# Side-chain replacements in an antibody Fv against a YlbF family regulator

The target was a YlbF family regulator from a Bacillota bacterium: MSVKEKAKDLALSIKESEEFRNLKSAEARLSLDPGAQDLLLELKQKQHRILLAQQTGQQIQEAEIKAIEQLQTQLKLNTTLQALQKAQGELEKLMQEVNETIARELAQ

The starting Fv, numbered sequentially along each chain (H: for heavy, L: for light, with target residues unprefixed): VH: QVQLQESGPGLVKPSETLSLTCSISGVSVSSSQWSWIRQSPGKGLEWIGYIYGGGNANYNPSLKSRLTISVDTSKNQFSLKITSVTAADTAVYYCASDRVLLLNTLAYWGQGTPVTVSS VL: EIVLTQSPATLSVSPGGRASLSCRASQSVYFFLSWYQQKPGQAPRLVIYGSSDLATDISPRFSGSRSGTDFNLTISRMQSGDFAVYFCQQIYKLPRTFGQGTKLEIK

A model of the two together, with the target as the first chain:
Amino acid sequence: MSVKEKAKDLALSIKESEEFRNLKSAEARLSLDPGAQDLLLELKQKQHRILLAQQTGQQIQEAEIKAIEQLQTQLKLNTTLQALQKAQGELEKLMQEVNETIARELAQ
Amino acid sequence: QVQLQESGPGLVKPSETLSLTCSISGVSVSSSQWSWIRQSPGKGLEWIGYIYGGGNANYNPSLKSRLTISVDTSKNQFSLKITSVTAADTAVYYCASDRVLLLNTLAYWGQGTPVTVSS
Amino acid sequence: EIVLTQSPATLSVSPGGRASLSCRASQSVYFFLSWYQQKPGQAPRLVIYGSSDLATDISPRFSGSRSGTDFNLTISRMQSGDFAVYFCQQIYKLPRTFGQGTKLEIK
């Protein structure tokens, strides 16, 4: 079996992992949750305003900062977004473990 | 899911151009903010600059005249060039990104690539 | 530019103990401060963002706090994997800046 075919088998095993399935489940849940989608949109809009203010040297107003703090609290309480964040982190950890295993085996 | 990997020459001669590339997987280079950071014994961690969503870059003023950060969407990569390098540019170079859903944090880092400026 | 001053430069703590690391900003950065952990030969790893929010997969033994321009990272029940160098970073104003680091070592 070629290196390419072994890599394909590895990818199939990753797709069968709990980590990958949880990510797909969390993405599907987000697609069906308008409230979580609205919070994510508001976060992106506020993040863009902050980045623009930083680029142009403009001061971020105190009221905007307080609104961002409130939004962060709402995001932390939203279970759909919590599940997505957790799933993304767990898959990233799995992928790092895979890469480290390959690197260790190549160094023998 | 998001992975970053730096690549480029580990040795660069003085007065030449340091050129590094960060390969991104798991997300489109156009969908996020991407930063270059370097680390040296003399200066510690130093933010070099970022590029947002494939838009214009923002650079550390101390390096701005020598810097270019750019995106190649076809290869899902972003790059760093520093012209007219000196020994002061010797460092480990990292590429890094925000995690989706987090307010502007460097949640994902590459492994780092050491660059030495020497004759 | 905003200077972040970390103290102490080195902190010795026994396993199971509690560490408190300080980062002071030269001007207000509000909550836009993050903490990173770096072990030898590795990239920094995000621990705390938004001054007090725990990053994904980080133990709740880590906590961050802010009082004005003074920020603290606290690690309770120190484990072997917690001995590292810790950096704070502000992202409120360009250029984004890091503190010089605090080395947390075994006593």
């Amino acid at each position: 079996m070629s290196v390419k075919e072994k890599a394909k088998d590895l990818a199939l095993s990753i797709k069968e992992s709990e980590e990958f399935r949880n990510l797909k489940s969390a993405e599907a849940r987000l697609s069906l949750d308008p409230g979580a989608q609205d919070l994510l949109l508001e976060l992106k809009q506020k993040q863009h305003r902050i980045l623009l203010a930083q680029q142009t040297g403009q001061q971020i107003q105190e009221a905007e900062i307080k609104a961002i703090e409130q939004l962060q609290t709402q995001l932390k309480l939203n279970t759909t977004l919590q599940a997505l964040q957790k799933a993304q982190g767990e898959l990233e950890k799995l992928m790092q473990e895979v890469n480290e295993t390959i690197a260790r085996e190549l160094a023998q | 899911q998001v992975q970053l990997q730096e690549s480029g020459p580990g040795l660069v001669k003085p007065s030449e151009t340091l050129s590094l590339t960060c390969s991104i997987s798991g997300v489109s280079v156009s969908s996020s903010q991407w930063s270059w950071i370097r680390q040296s014994p003399g200066k510690g961690l130093e933010w070099i600059g970022y590029i947002y969503g494939g838009g214009n870059a923002n650079y550390n003023p101390s390096l701005k005249s020598r810097l270019t950060i750019s995106v190649d969407t076809s290869k899902n990569q972003f790059s760093l060039k520093i012209t007219s390098v000196t020994a002061a540019d010797t460092a480990v170079y990292y590429c890094a990104s925000d995690r989706v859903l987090l307010l502007n944090t460097l949640a994902y880092w590459g492994q780092g690539t050491p660059v030495t400026v020497s004759s | 530019e905003i200077v972040l001053t970390q103290s102490p430069a080195t902190l010795s703590v026994s396993p199971g103990g509690r560490a408190s690391l300080s980062c002071r900003a030269s001007q207000s950065v509000y909550f836009f401060l993050s903490w990173y952990q770096q072990k030898p030969g590795q990239a920094p790893r995000l621990v705390i963002y938004g001054s007090s929010d725990l990053a994904t997969d980080i133990s709740p033994r880590f906590s961050g706090s802010r009082s004005g321009t003074d920020f603290n990272l606290t690690i309770s029940r120190m484990q072997s994997g917690d001995f590292a160098v810790y950096f704070c970073q502000q992202i409120y104003k360009l250029p984004r800046t890091f503190g010089q680091g605090t080395k947390l070592e075994i006593k």

All structures and binding outcomes here were computed, with no measured affinities behind them.

## Round 1

L:Phe31Lys replaced a CDR-L1 ring that lay against Ile65, Ile68 and Glu69. After this replacement, the binder was predicted to bind more loosely, and the start remained the running best. No reliable complex emerged, but lysine probably covered the isoleucines poorly, whatever its attraction to Glu69.

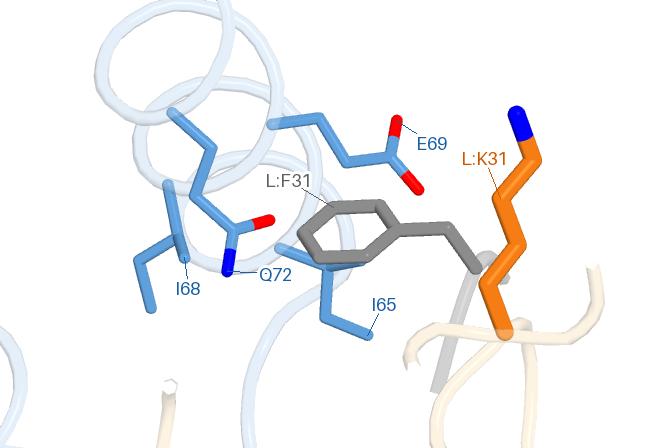
L:Phe31Lys beside Ile65, Ile68 and Glu69, with the old side chain gray, the new one orange and target residues blue. Throughout, dashed lines are the polar contacts of just the one model drawn; the text goes by what most predictions agree on, which may be fewer bonds.

## Round 2

L:Phe31Pro removed the same ring from Ile65, Ile68 and Glu69. The computed verdict was worse binding, and phenylalanine stayed. The binder's placement was again uncertain. Proline may have lacked the reach to cover this patch, besides constraining the loop.

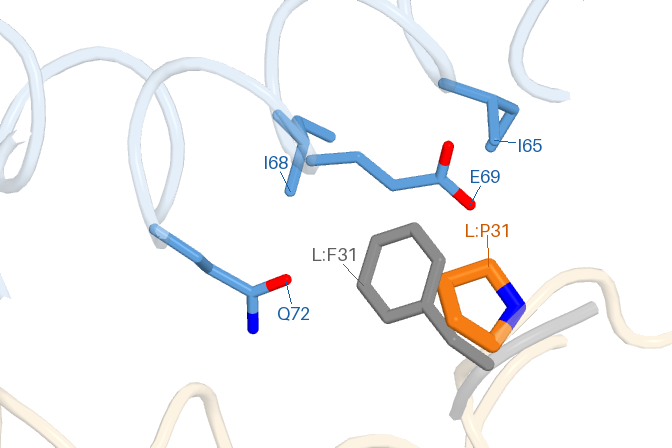
L:Phe31Pro with Ile65, Ile68, Glu69 and Gln72.

## Round 3

H:Leu101Phe/L:Phe31Ile changed a CDR-H3 leucine that grazed Leu40, Leu43 and Leu81, along with the ring over Ile65, Ile68 and Glu69. Relative to the running best, the pair made a poorer predicted binder and was dropped. There was no dependable pose to interpret. Isoleucine may have been an inadequate substitute for the broad ring, but the heavy-chain replacement could also have been responsible.

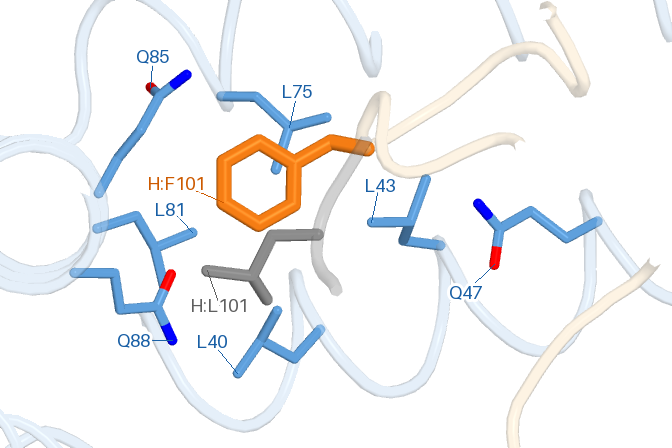
H:Leu101Phe among Leu40, Leu43, Leu75 and Leu81.

## Round 4

H:Tyr52Asn shortened a CDR-H2 residue that hydrogen-bonded to His48 and rested against His48 and Leu51. Incorporating it was predicted to leave affinity about the same, and it was not kept. Asparagine made no lasting contact, suggesting that the tyrosine's interactions contributed little net binding.

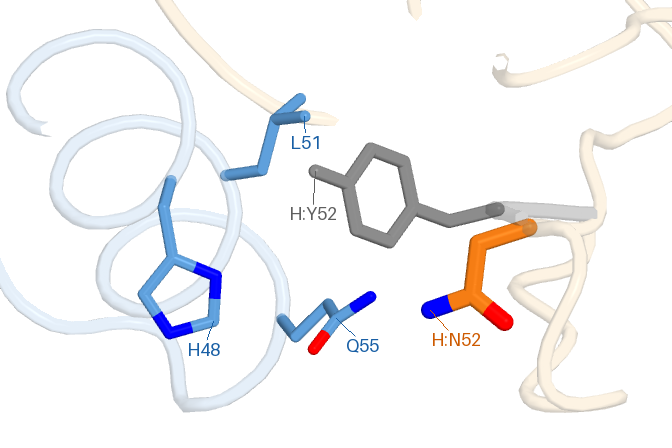
H:Tyr52Asn near His48, Leu51 and Gln55.

## Round 5

H:Asn104Leu/L:Tyr92Phe altered a CDR-H3 asparagine that only brushed Gln47, Leu51 and Gln54, and a CDR-L3 tyrosine that touched Ile60 and made a backbone hydrogen bond to Gln54. In silico, affinity rose greatly, and this became the running best.

H:Leu104 settled against Gln47 and Leu51, while L:Phe92 kept the tyrosine's contacts and added Ile65. Elsewhere, H:Val100 met Leu43 and Lys44, and H:Gln3 met Met95. Removing polar groups beside aliphatic side chains plausibly made burial cheaper, though neither replacement was tested alone.

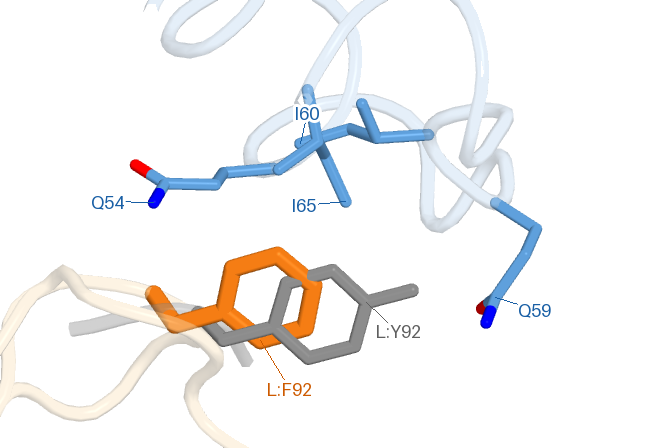
L:Tyr92Phe with Gln54, Ile60 and Ile65.

## Round 6

H:Leu101Ser replaced a leucine that now leaned on Leu40 and Gln85. Afterwards, the binder was expected to bind about as before, and leucine was retained. Serine contacted Leu75 and Gln85, hydrogen-bonding to the latter and, through the backbone, to Gln72. These polar interactions may have offset the lost hydrophobic surface.

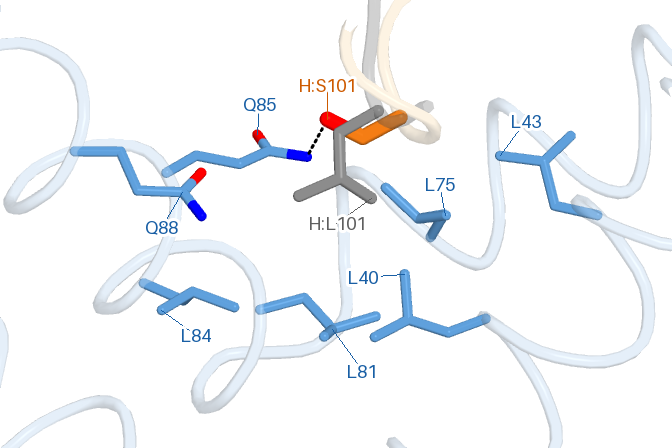
H:Leu101Ser among Leu40, Leu75 and Gln85.

## Round 7

L:Tyr30Phe/L:Tyr49Met changed a CDR-L1 tyrosine lying against Glu62 and Ile65, and a framework tyrosine hydrogen-bonded to Gln85. The predicted verdict was much worse binding, so both tyrosines stayed.

L:Phe30 held Ile65 but lost Glu62, and L:Met49 scarcely reached Gln85. CDR-H3 contacts also shifted, with gains at H:Asp98 and H:Leu103 but losses at H:Val100. Either missing hydroxyl could have mattered beside these polar target residues.

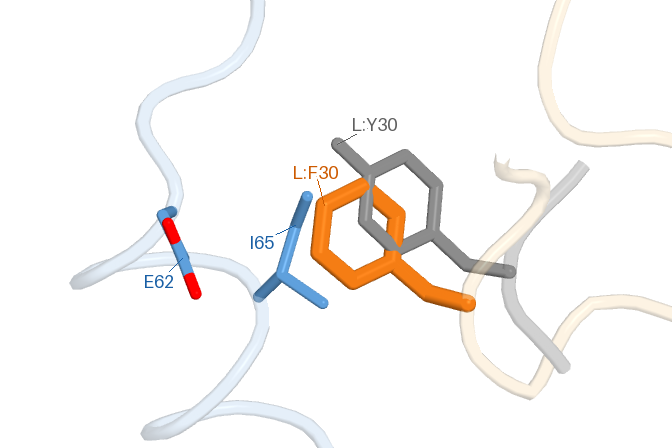
L:Tyr30Phe beside Glu62 and Ile65.

## Round 8

H:Arg99Gln/L:Ile91Thr replaced a CDR-H3 arginine that lay along Gln88 and formed a salt bridge with Glu92, and a CDR-L3 isoleucine with a backbone hydrogen bond to Gln54. Against the running best, this gave a poorer modelled binder and was set aside.

H:Gln99 only skimmed Gln88, L:Thr91 preserved the backbone bond, and H:Gln3 left Met95. The lost salt bridge was a possible cost, inseparable here from the added polarity at L:91.

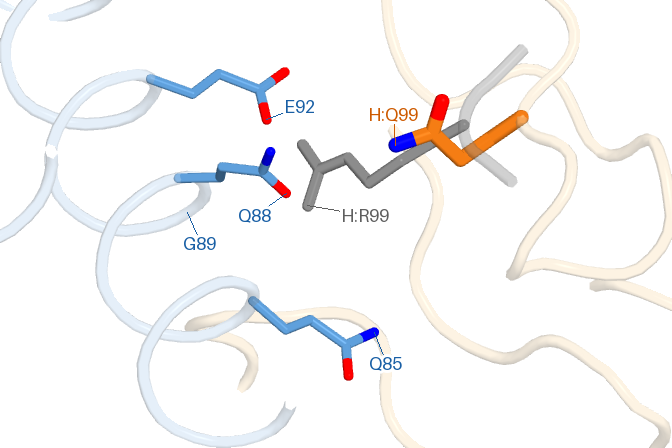
H:Arg99Gln near Gln88 and Glu92.

## Round 9

H:Tyr52Val/H:Leu104Tyr exchanged the ring against His48 and Leu51, and the leucine against Gln47 and Leu51. Incorporating both sharply reduced predicted affinity, and neither was kept.

H:Val52 had no persistent contact, and H:Tyr104 retained Gln47 but lost Leu51. Since losing H:Tyr52 had been tolerated in round 4, the likelier problem was a large, polar-tipped ring at H:104, although the pair did not isolate it.

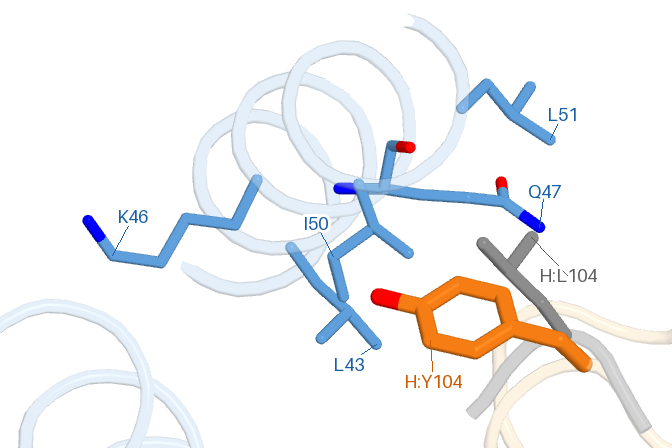
H:Leu104Tyr with Gln47, Ile50 and Leu51.

## Round 10

H:Tyr108Trp/L:Tyr30Phe altered a CDR-H3 tyrosine that touched and hydrogen-bonded to Glu92, and the tyrosine beside Glu62 and Ile65. In silico, the pair lowered affinity, leaving the running best unchanged.

Tryptophan made only glancing contact with Gln88 and Glu92, and L:Phe30 again lost Glu62. Each replacement removed a hydroxyl near a glutamate, so either might explain the decline.

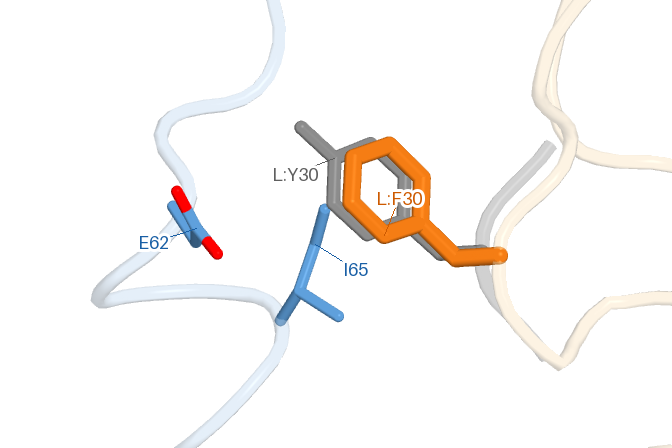
L:Tyr30Phe with Glu62 and Ile65.

## Round 11

H:Leu104Trp/H:Tyr108Lys replaced the leucine on Gln47 and Leu51, and the tyrosine bonded to Glu92. After these replacements, the binder was predicted to bind far more loosely, and both were discarded.

Tryptophan contacted Gln47 and Ile50 but not Leu51, while lysine found no stable partner despite its complementary charge. Contacts with Leu43, Leu91 and Met95 were lost elsewhere. Excess bulk at H:104, loss of the H:108 ring, or both may have disturbed the fit.

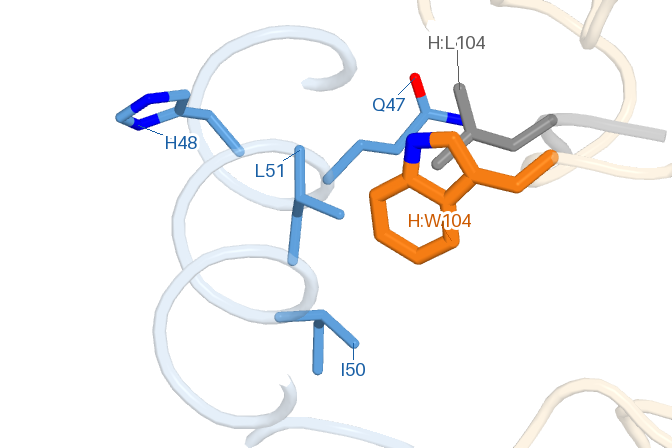
H:Leu104Trp beside Gln47, Ile50 and Leu51.

## Round 12

H:Arg99Leu/H:Leu103Ile changed the arginine engaging Gln88 and Glu92, and a CDR-H3 leucine resting on Gln72. The computed verdict was weaker binding, and the running best stood.

H:Ile103 added Leu43 and Ile68, but H:Leu99 hardly met Gln88, and H:Val100 lost its backbone hydrogen bond to Gln47. The extra packing apparently did not compensate for the lost polar interactions.

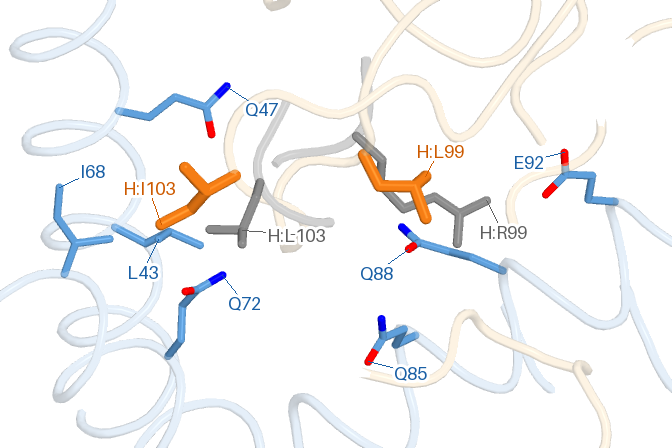
H:Arg99Leu/H:Leu103Ile with Leu43, Ile68, Gln72, Gln88 and Glu92.

## Round 13

H:Tyr108Lys/L:Phe92Asn removed the tyrosine at Glu92 and the phenylalanine that covered Ile60 and Ile65 and bonded through its backbone to Gln54. Relative to the running best, this was a far poorer predicted binder and went no further.

Lysine merely grazed Glu92, as asparagine did Gln54, and L:Tyr30 lost Glu62. Uncovering the isoleucines was probably costly, though H:Lys108 had also been present in round 11's large decline.

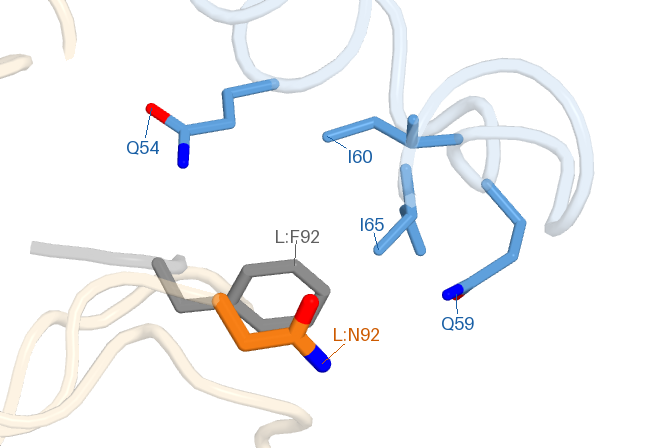
L:Phe92Asn near Gln54, Ile60 and Ile65.

## Round 14

H:Arg99Tyr/L:Lys93Thr replaced the arginine at Gln88 and Glu92, and a CDR-L3 lysine in marginal contact with Gln54 and Gln59. Incorporating them reduced computed affinity, so neither was carried forward.

Tyrosine lay against Gln88 and hydrogen-bonded to it, while threonine only brushed Gln54. Glu92 lost both the salt bridge and its packing against H:Tyr108, which may have outweighed the new bond.

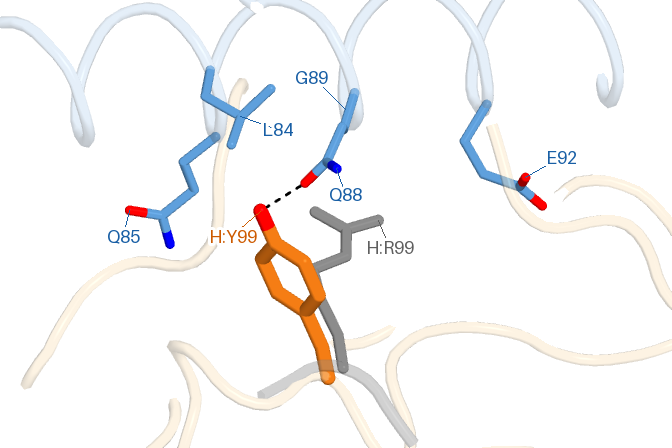
H:Arg99Tyr beside Gln85, Gln88 and Glu92.

## Round 15

H:Tyr50Asp/H:Tyr52Ala removed neighbouring CDR-H2 rings, both touching Leu51 and the second also His48. In silico, affinity was about unchanged, and the tyrosines were retained.

Neither new residue held a consistent contact. H:Val100 gained Leu40 and H:Leu103 gained Gln47, although the former lost its backbone bond to Gln47. The rings seemed dispensable in this background, perhaps because CDR-H3 compensated.

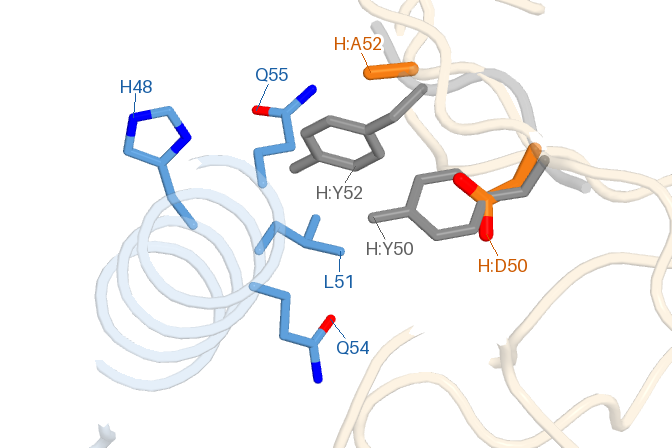
H:Tyr50Asp/H:Tyr52Ala with His48, Leu51, Gln54 and Gln55.

## Round 16

L:Ile91Pro changed a residue whose contact with the target was a backbone hydrogen bond to Gln54. After this replacement, the binder was predicted to bind more tightly and became the running best.

Proline kept that bond. Elsewhere, H:Tyr50 gained a hydrogen bond to Gln54, H:Asn56 met Gln55 and H:Gln1 met Glu92, while L:Asp57 lost its bond to the Glu90 backbone. The benefit was probably indirect, with proline holding CDR-L3 in a suitable conformation.

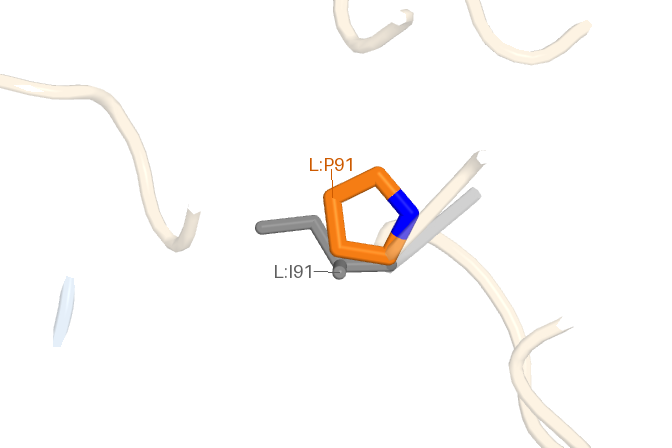
L:Ile91Pro, with no target residue near enough to be drawn.

## Round 17

H:Arg99Asn/L:Leu94Ala shortened the arginine paired with Glu92 and a CDR-L3 leucine against Gln54. The modelled verdict was improved binding, and both entered the running best.

Asparagine hydrogen-bonded to Gln88, and alanine still touched Gln54. H:Tyr50 and H:Asn58 gained hydrogen bonds to the backbones of Leu51 and Gln54, respectively. Smaller side chains may have allowed a closer fit, though neither could be credited alone. The salt bridge was evidently dispensable here, so its loss need not have explained the earlier declines involving H:99.

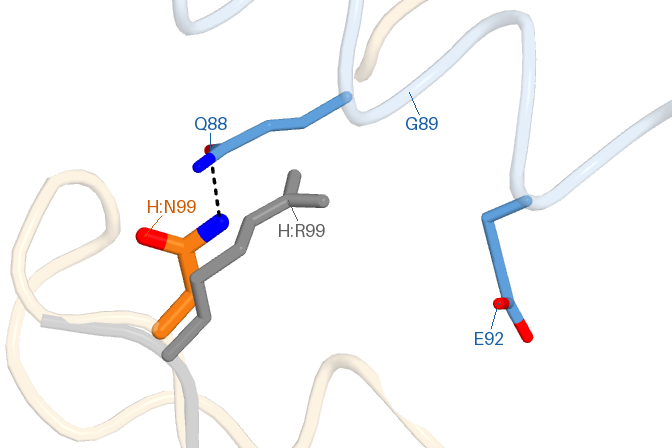
H:Arg99Asn near Gln88, Gly89 and Glu92.

## Round 18

L:Phe32Trp enlarged a CDR-L1 ring nestled among Ile50, Ile65 and Ile68. Compared with the running best, it made a much poorer predicted binder, and phenylalanine stayed.

Tryptophan kept those contacts and added a hydrogen bond to Gln47, but H:Tyr50 lost its hold on Leu51 and Gln54. The larger ring probably shifted the Fv against the target, at the heavy chain's expense.

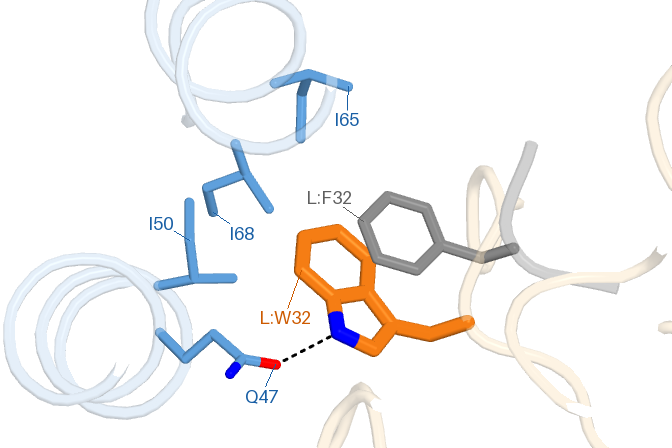
L:Phe32Trp among Gln47, Ile50, Ile65 and Ile68.

## The resulting design and the target's preferences

The overall best carried H:Arg99Asn/H:Asn104Leu/L:Ile91Pro/L:Tyr92Phe/L:Leu94Ala. It was predicted to bind far better than the start, with a confidently modelled interface.

Its sequence: VH: QVQLQESGPGLVKPSETLSLTCSISGVSVSSSQWSWIRQSPGKGLEWIGYIYGGGNANYNPSLKSRLTISVDTSKNQFSLKITSVTAADTAVYYCASDNVLLLLTLAYWGQGTPVTVSS VL: EIVLTQSPATLSVSPGGRASLSCRASQSVYFFLSWYQQKPGQAPRLVIYGSSDLATDISPRFSGSRSGTDFNLTISRMQSGDFAVYFCQQPFKAPRTFGQGTKLEIK

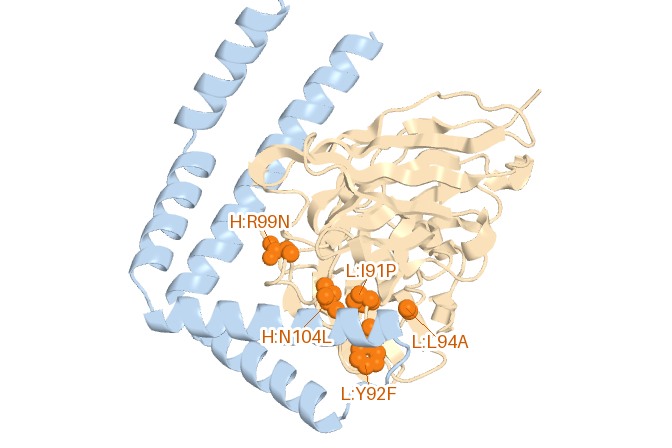
The whole final complex, with the target pale blue, the binder pale orange and side chains differing from the start as orange spheres.

The predictions favored closely sized hydrophobic side chains over Ile50, Leu51, Ile65 and Ile68 of this largely helical site: phenylalanine at L:31, L:32 and L:92, and leucine at H:104. H:Val100, never varied, extended that surface to Leu40 and Leu43. Around Gln54, they favored backbone hydrogen bonds, proline at L:91 and, together with asparagine at H:99 facing Gln88, alanine at L:94. Designs also fared better keeping tyrosine at L:30, L:49 and H:108, opposite Glu62, Gln85 and Glu92, although that evidence came from paired replacements. H:52 and H:101 were tolerant, as was H:50 before it gained its hydrogen bonds.

The predictions argued against lysine or proline at L:31 and tryptophan at L:32. On paired evidence, they also disfavored large aromatics at H:104, asparagine at L:92, lysine or tryptophan at H:108, and glutamine, leucine or tyrosine at H:99. Overall, they favored keeping the aliphatic patch covered and its polar border partnered, without bulk that disturbed neighbouring loops.